Mutating an antibody Fv against an archaeal HMA domain

The target was a heavy-metal-associated (HMA) domain-containing protein from the Asgard archaea, possibly one domain of a longer chain. The site comprised parts of two helices, the adjoining loops and a little of one strand.

Target sequence: MTKKIQLEISGMSCNGCAASIGRALNQLEGIKEAEASYPKGSVTITFNEKTVSKEKIIETIEGLGYGVKRRNNLLRR

Starting Fv, with heavy and light chains each numbered sequentially: VH: EVQLVESGGGLVQPGGSLRLSCAASGFDLSNDWIHWVRQAPGKGLEWVASIFSKFGPIYYADSVKGRFTISADTSKNTAYLQMNSLRAEDTAVYYCARWPYLIGGRAALYFDYWGQGTLVTVSS VL: DIQMTQSPSSLSASVGDRVTITCRASQSIGNRLAWYQQKPGKAPKLLIYSASNLASGVPSRFSGSRSGTDFTLTISSLQPEDFATYYCQQFDFESKTVTFGQGTKVEIK

Folding the sequences together gives this model.
Amino acid sequence: MTKKIQLEISGMSCNGCAASIGRALNQLEGIKEAEASYPKGSVTITFNEKTVSKEKIIETIEGLGYGVKRRNNLLRR
Amino acid sequence: EVQLVESGGGLVQPGGSLRLSCAASGFDLSNDWIHWVRQAPGKGLEWVASIFSKFGPIYYADSVKGRFTISADTSKNTAYLQMNSLRAEDTAVYYCARWPYLIGGRAALYFDYWGQGTLVTVSS
Amino acid sequence: DIQMTQSPSSLSASVGDRVTITCRASQSIGNRLAWYQQKPGKAPKLLIYSASNLASGVPSRFSGSRSGTDFTLTISSLQPEDFATYYCQQFDFESKTVTFGQGTKVEIK
Repeated sequence: MTKKIQLEISGMSCNGCAASIGRALNQLEGIKEAEASYPKGSVTITFNEKTVSKEKIIETIEGLGYGVKRRNNLLRR
Repeated sequence: EVQLVESGGGLVQPGGSLRLSCAASGFDLSNDWIHWVRQAPGKGLEWVASIFSKFGPIYYADSVKGRFTISADTSKNTAYLQMNSLRAEDTAVYYCARWPYLIGGRAALYFDYWGQGTLVTVSS
Repeated sequence: DIQMTQSPSSLSASVGDRVTITCRASQSIGNRLAWYQQKPGKAPKLLIYSASNLASGVPSRFSGSRSGTDFTLTISSLQPEDFATYYCQQFDFESKTVTFGQGTKVEIK
């Protein structure tokens, strides 16, 4: 049950920021791979959706001080 | 018991330097954000800098960029603020404060514990 | 950057009064707002987080609410120990900056 998503990140200002996001996400149980890209301003995550939720991934990113862009507000936080 | 204790404040002339310390106890400093927040006499609160040692992010207010450096020594459970090229407007009580990484799996985005503060006076 | 406009800058009230303090954000910040109490010579103390959640050990006479970009701290029945300065605080993900309101001093009438 592996899913791959791409999240648009606000406030990613350098390659060091991307590395910090990657380190934090890759420590979560259920993450198979997380790769942040400073040039693209995004992170691509491959994960087991029965073990970790998209919401947990977003909260982890926000806990590091980076915003996740919410282009669709149908499920407001 | 979570505690934060600031030290290193004092009187310094303009252009001088000081190093502030923030000794943490009751938690592992590397697992959360540590911030410096200052308050000029009779004025409001102004955020200065933040560090998250475990994952590496460091941020500064524009007013201190290039002059102040936040750091941590995780083996001593202590954060630091190196203040260079000090100016009169840097006169303030300096607090260190904890900003939890995650509370119940959610981004905290607030300060839950503060130190007592240390006074820095920049005056001729 | 997100600006926080806190009002009023000061107010006078009597014990037992209902007191209301407002912070307005210059753009949407969701529920990402906290309220602090600070007494003279002391560090700030967390009262409310995430706009409306009461921090541990804070009396239930304190409450927080949000309407759009307007945030309100309410003290339902002012007590002698509530005479203090109150600050709102937010975090801007884009600039990575923490911003406080300018403060509201609550004084005895």

All structures and binding changes described here came from computational prediction, not measurement.

The first candidate changed heavy alanine 107 to proline and light lysine 96 to histidine. The alanine's backbone had hydrogen-bonded to target Glu59, and the lysine had bonded to the backbones of target Gly11 and Gly65. The modelled interface deteriorated. Histidine kept both bonds, but proline, lacking an amide hydrogen, only rested against Glu59, a plausible cost.

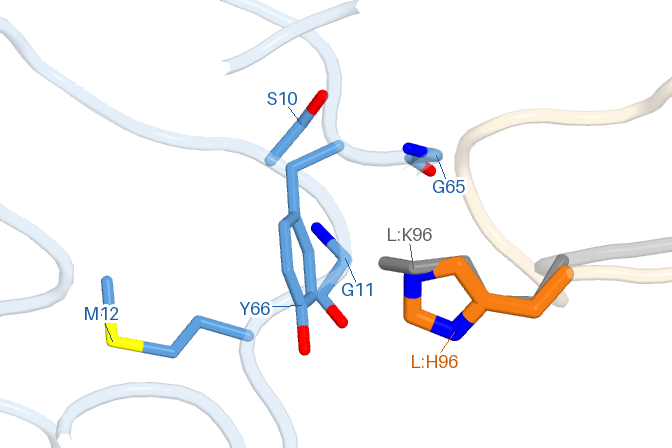
Light lysine 96 to histidine near target Gly11, Gly65 and Tyr66, with the old side chain gray, the new orange and the target blue. Throughout, dashed lines are the polar contacts of just the one model drawn; the discussion ignores those that don't recur across predictions.

The second changed heavy proline 57 to valine and heavy leucine 109 to phenylalanine. The proline had lain against target Ser20, while the leucine grazed target Glu62. This pair came out ahead in the prediction and became the working design. Valine made only faint contacts, but phenylalanine settled against Glu62, and heavy Tyr59 and Tyr101 gained bonds to the target backbone. The larger ring or a relaxed CDR-H2 loop may have improved the seating.

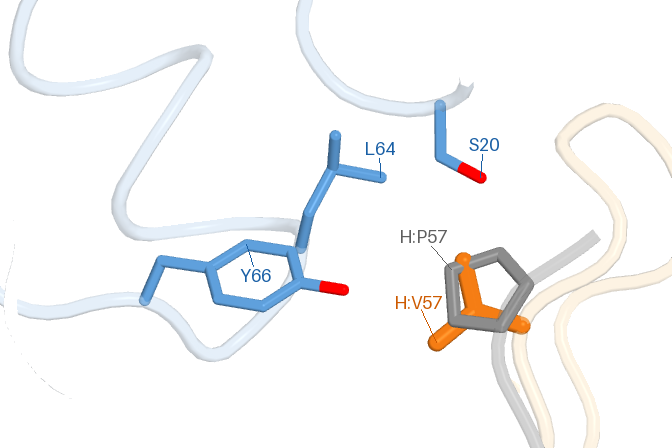
Heavy proline 57 to valine beside target Ser20, Leu64 and Tyr66.

Next came heavy glycine 56 to alanine, heavy valine 57 to tyrosine and light phenylalanine 93 to leucine. The heavy residues had skimmed the surface around target Ser20, whereas the phenylalanine covered target Glu62 and Gly65 through Gly67. Predicted affinity decreased sharply. No reliable pose emerged, so contacts could not explain the result.

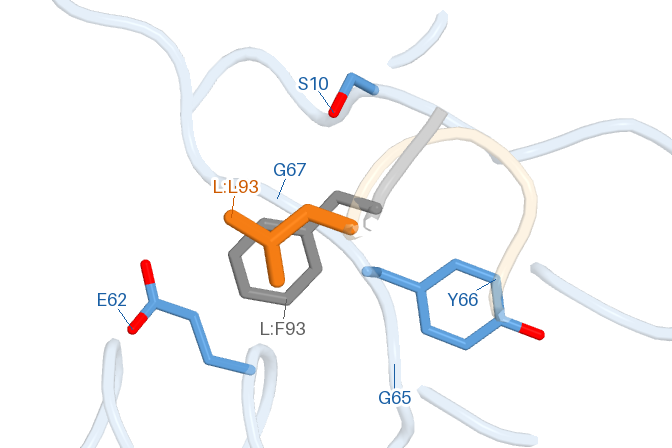
Light phenylalanine 93 to leucine, overlaid on the earlier pose near target Glu62 and Gly65 through Gly67.

The fourth candidate changed heavy lysine 54 to glutamine, tyrosine 101 to phenylalanine and tyrosine 110 to methionine. Lys54 had brushed target Gln27, Tyr101 had bonded to target Thr60's backbone and covered Gly63 and Leu64, and Tyr110 had no stable contact. The set was predicted to stabilize the complex and was carried forward. Phenylalanine gave up the bond but lay against all three residues, while the other two positions remained peripheral. Nonpolar contact may have sufficed here, although no mutation was isolated.

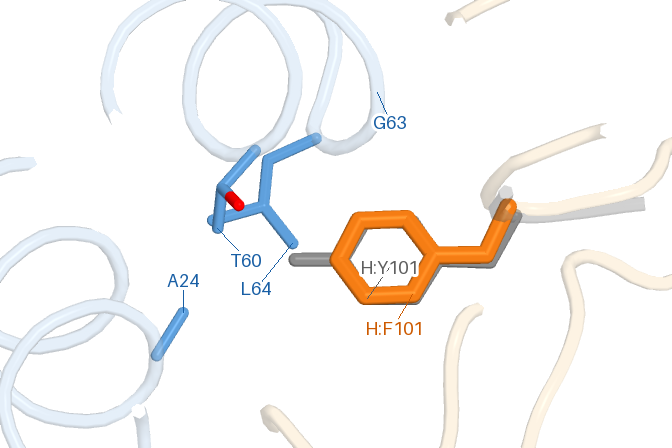
Heavy tyrosine 101 to phenylalanine among target Ala24, Thr60, Gly63 and Leu64.

Heavy phenylalanine 109 to glutamate, at the Glu62 contact, was then paired with light glycine 30 to tyrosine, at a position lacking any consistent contact. The modelled interface deteriorated severely. Glutamate formed a salt bridge with Arg76 in the target's tail, and tyrosine leaned on Arg76 and Arg77, but heavy Arg106 lost its hold on target Glu55 and Glu59. Repulsion from that acidic helix may have outweighed the new contacts.

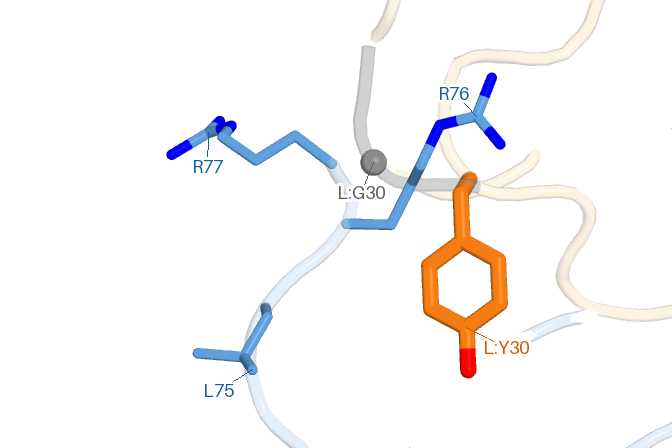
Light glycine 30 to tyrosine beside target Leu75, Arg76 and Arg77.

The sixth candidate changed heavy leucine 102 to alanine and light phenylalanine 91 to methionine, whose original side chains had touched target Glu59 and Gly65, respectively. It came out far behind in the prediction and could not be placed confidently. Lost nonpolar bulk was a possible cause, though no contacts were available to support this.

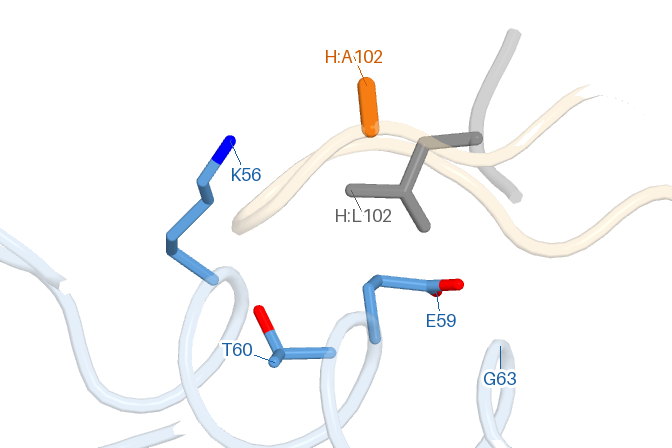
Heavy leucine 102 to alanine, superimposed on the earlier pose near target Lys56, Glu59, Thr60 and Gly63.

The seventh combined heavy arginine 106 to histidine with light phenylalanine 93 to glutamine. The arginine had formed a salt bridge with target Glu55, and the phenylalanine had spanned the loop around target Tyr66. These mutations were predicted to impair binding. Histidine hydrogen-bonded to Glu59, and glutamine engaged only Tyr66, bonding to its backbone. The new bonds apparently did not compensate for the lost charge pair and broad ring contact.

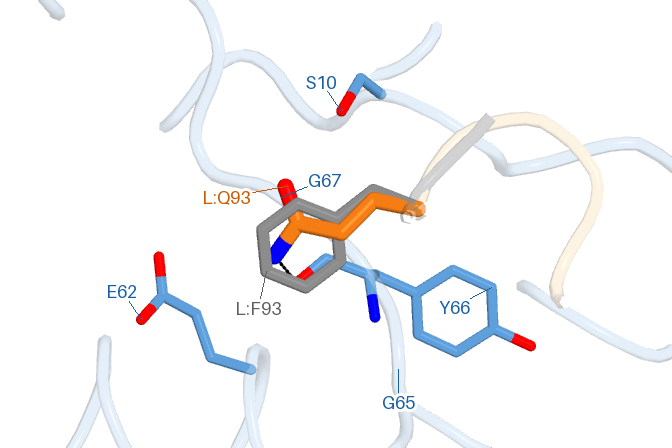
Light phenylalanine 93 to glutamine near target Glu62 and Gly65 through Gly67.

Heavy alanine 107 to aspartate followed, together with light glycine 30 to glutamine. The alanine had sat against target Glu59 and Glu62, while the glycine had no regular partner. Predicted affinity decreased greatly, and the pose became uncertain. A carboxylate between two glutamates would be expected to be repelled, but this remained an inference.

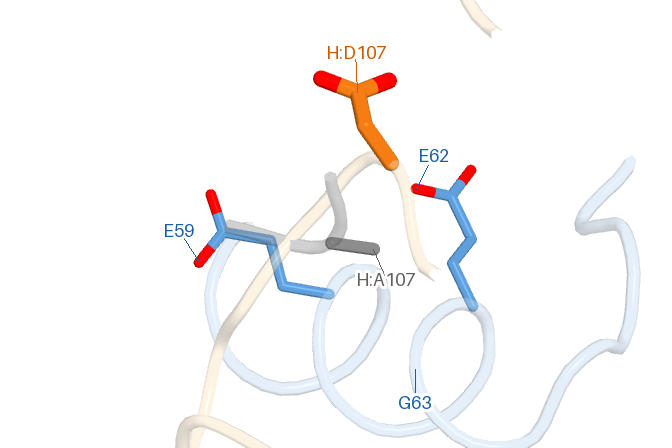
Heavy alanine 107 to aspartate with target Glu59, Glu62 and Gly63.

The ninth candidate changed heavy phenylalanine 55 to tryptophan and heavy glycine 105 to arginine. The phenylalanine had nestled among target Arg23, Ala24, Gln27 and Leu64, and the glycine had grazed Glu59. The pair was predicted to destabilize the complex strongly. Arginine gained a salt bridge to Glu59, but tryptophan shifted toward Thr60. Heavy Phe52 left Leu64, and heavy Ala107 lost its backbone bond, suggesting that the added bulk displaced the loops.

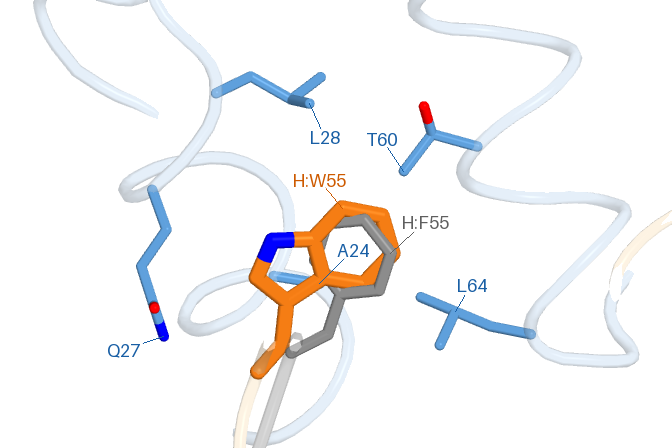
Heavy phenylalanine 55 to tryptophan near target Ala24, Gln27, Thr60 and Leu64, with the old binder laid onto the new pose.

The tenth changed light phenylalanine 93 to tyrosine and light lysine 96 to arginine. Both had touched target Gly65 and Tyr66, with the lysine bonding to the Gly11 and Gly65 backbones. The candidate came out behind in the prediction. Tyrosine preserved the ring's contacts, whereas arginine exchanged Gly65 for target Ser13, and heavy Tyr59 lost its bond to Tyr66. Arginine's larger head may have fitted less well between the loops.

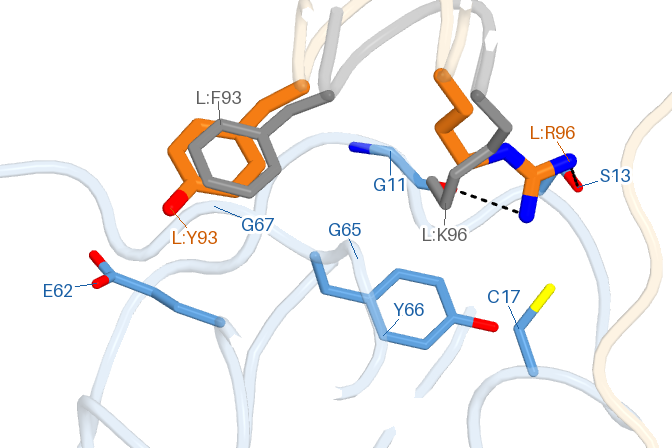
Light phenylalanine 93 to tyrosine and lysine 96 to arginine near target Gly11, Ser13, Gly65 and Tyr66.

Heavy tryptophan 33 to histidine was then combined with heavy glycine 56 to aspartate. The tryptophan had bonded to target Gly63's backbone and touched Leu64, while the glycine lay just within reach of target Arg23. The modelled interface improved, making this the working design. Histidine reproduced the tryptophan's interactions with a smaller ring, and aspartate added a salt bridge to Arg23, the likelier source of the gain.

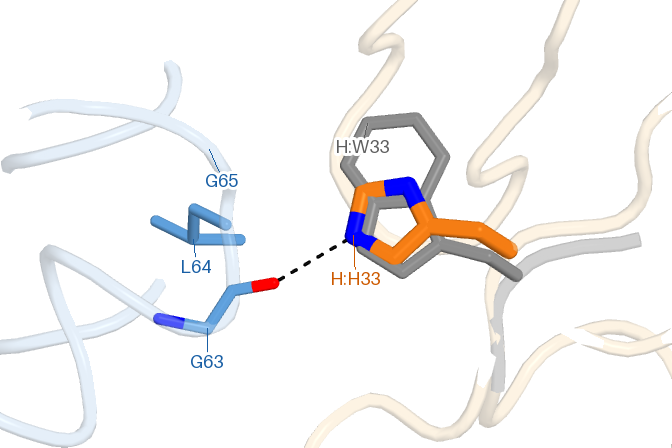
Heavy tryptophan 33 to histidine beside target Gly63, Leu64 and Gly65.

The twelfth candidate changed heavy phenylalanine 55 to leucine, light phenylalanine 91 to leucine and light lysine 96 to arginine. Phe55 had reached across both target helices, and the light residues had touched target Gly65. Predicted affinity decreased. Both light replacements still met Gly65, but heavy Leu55 no longer reached Gln27 or Leu64, and the Arg23 salt bridge disappeared. Leucine was perhaps too small to span the helices.

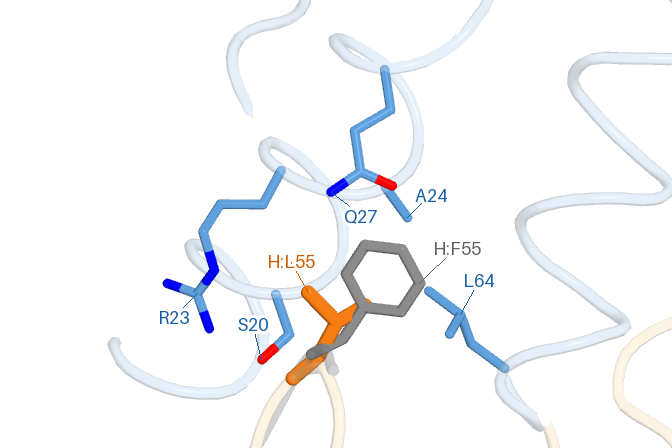
Heavy phenylalanine 55 to leucine among target Ser20, Arg23, Ala24, Gln27 and Leu64.

The thirteenth paired heavy phenylalanine 101 to tryptophan with light phenylalanine 93 to glutamine. These rings had covered target Thr60, Gly63 and Leu64, and the Tyr66 loop, respectively. The combination was predicted to destabilize the complex. Tryptophan added contact with Ala24 and a bond to Thr60's backbone, but glutamine retained only Gly67. As in the seventh candidate, uncovering this loop probably contributed.

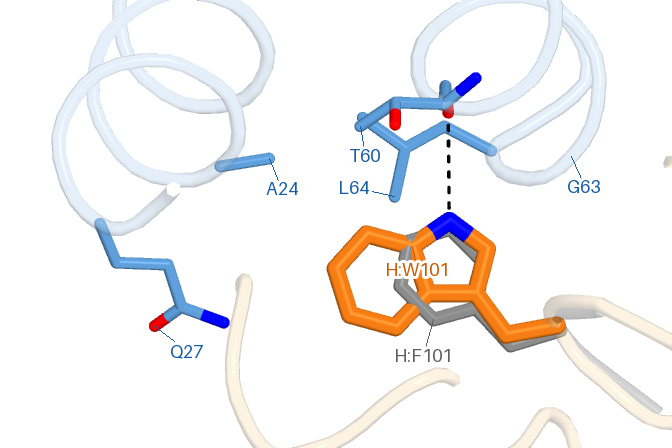
Heavy phenylalanine 101 to tryptophan near target Ala24, Thr60, Gly63 and Leu64.

Another candidate changed heavy aspartate 56 to alanine, light phenylalanine 93 to tyrosine and light glutamate 94 to aspartate. The original residues had, in turn, paired with target Arg23, covered the Tyr66 loop and skimmed Ser10 and Gly11. The set was predicted to impair binding. The light contacts were unchanged, leaving the lost salt bridge as the clearest explanation, although a cost from tyrosine could not be excluded.

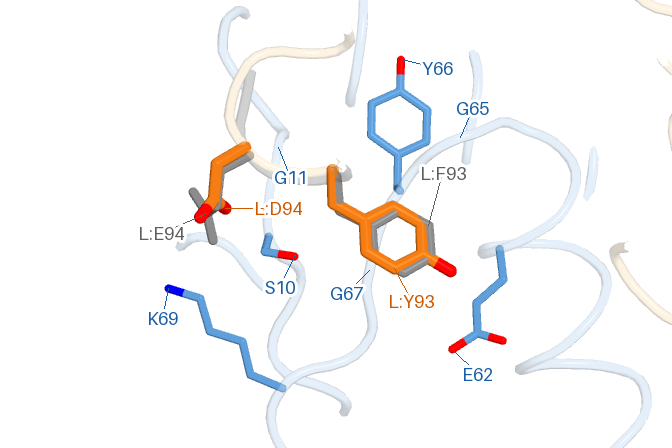
Light phenylalanine 93 to tyrosine and glutamate 94 to aspartate near target Ser10, Gly11, Glu62 and Tyr66.

Heavy glutamine 54 to lysine was tested with light glutamate 94 to serine. The glutamine had brushed target Arg23 and Gln27, and the glutamate Ser10 and Gly11. Predicted affinity was essentially unchanged, and the working design was retained. Both replacements remained marginal, suggesting tolerant positions at the rim.

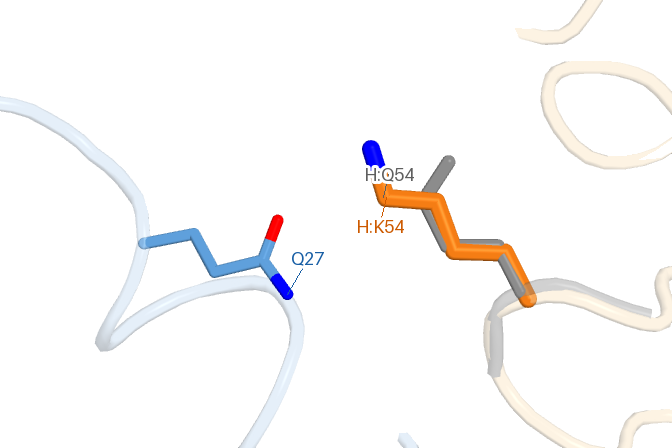
Heavy glutamine 54 to lysine beside target Gln27.

The best design was therefore the eleventh candidate, which came out far ahead of the start in the prediction and had a confidently modelled interface. It carried heavy His33, Gln54, Asp56, Val57, Phe101, Phe109 and Met110, with the light chain unaltered.

Final sequence: VH: EVQLVESGGGLVQPGGSLRLSCAASGFDLSNDHIHWVRQAPGKGLEWVASIFSQFDVIYYADSVKGRFTISADTSKNTAYLQMNSLRAEDTAVYYCARWPFLIGGRAAFMFDYWGQGTLVTVSS VL: DIQMTQSPSSLSASVGDRVTITCRASQSIGNRLAWYQQKPGKAPKLLIYSASNLASGVPSRFSGSRSGTDFTLTISSLQPEDFATYYCQQFDFESKTVTFGQGTKVEIK

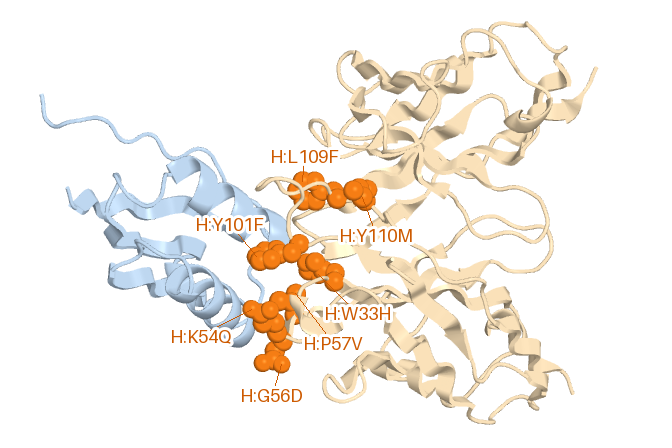
The final complex, with the target pale blue, the binder pale orange and the mutated side chains as orange spheres.

Overall, the predictions favored a binder that covered target Gly63 through Gly67 and the neighboring helices with aromatic rings, namely phenylalanine at heavy 52, 55, 101 and 109 and light 91 and 93, supported by heavy Leu102. Polar anchors framed this surface: heavy His33 bonded to Gly63, heavy Tyr59 to Tyr66, light Lys96 to Gly11, and the backbone of the small heavy Ala107 to Glu59. Favored charges complemented the target, with heavy Asp56 facing Arg23 and heavy Arg106 beside the acidic helix. Because mutations were always combined, individual effects remained inferred, but the predictions argued against acids near Glu59 and Glu62, proline at heavy 107, resizing heavy Phe55, replacing light Phe93 or Lys96, and adding peripheral contacts at the expense of central ones.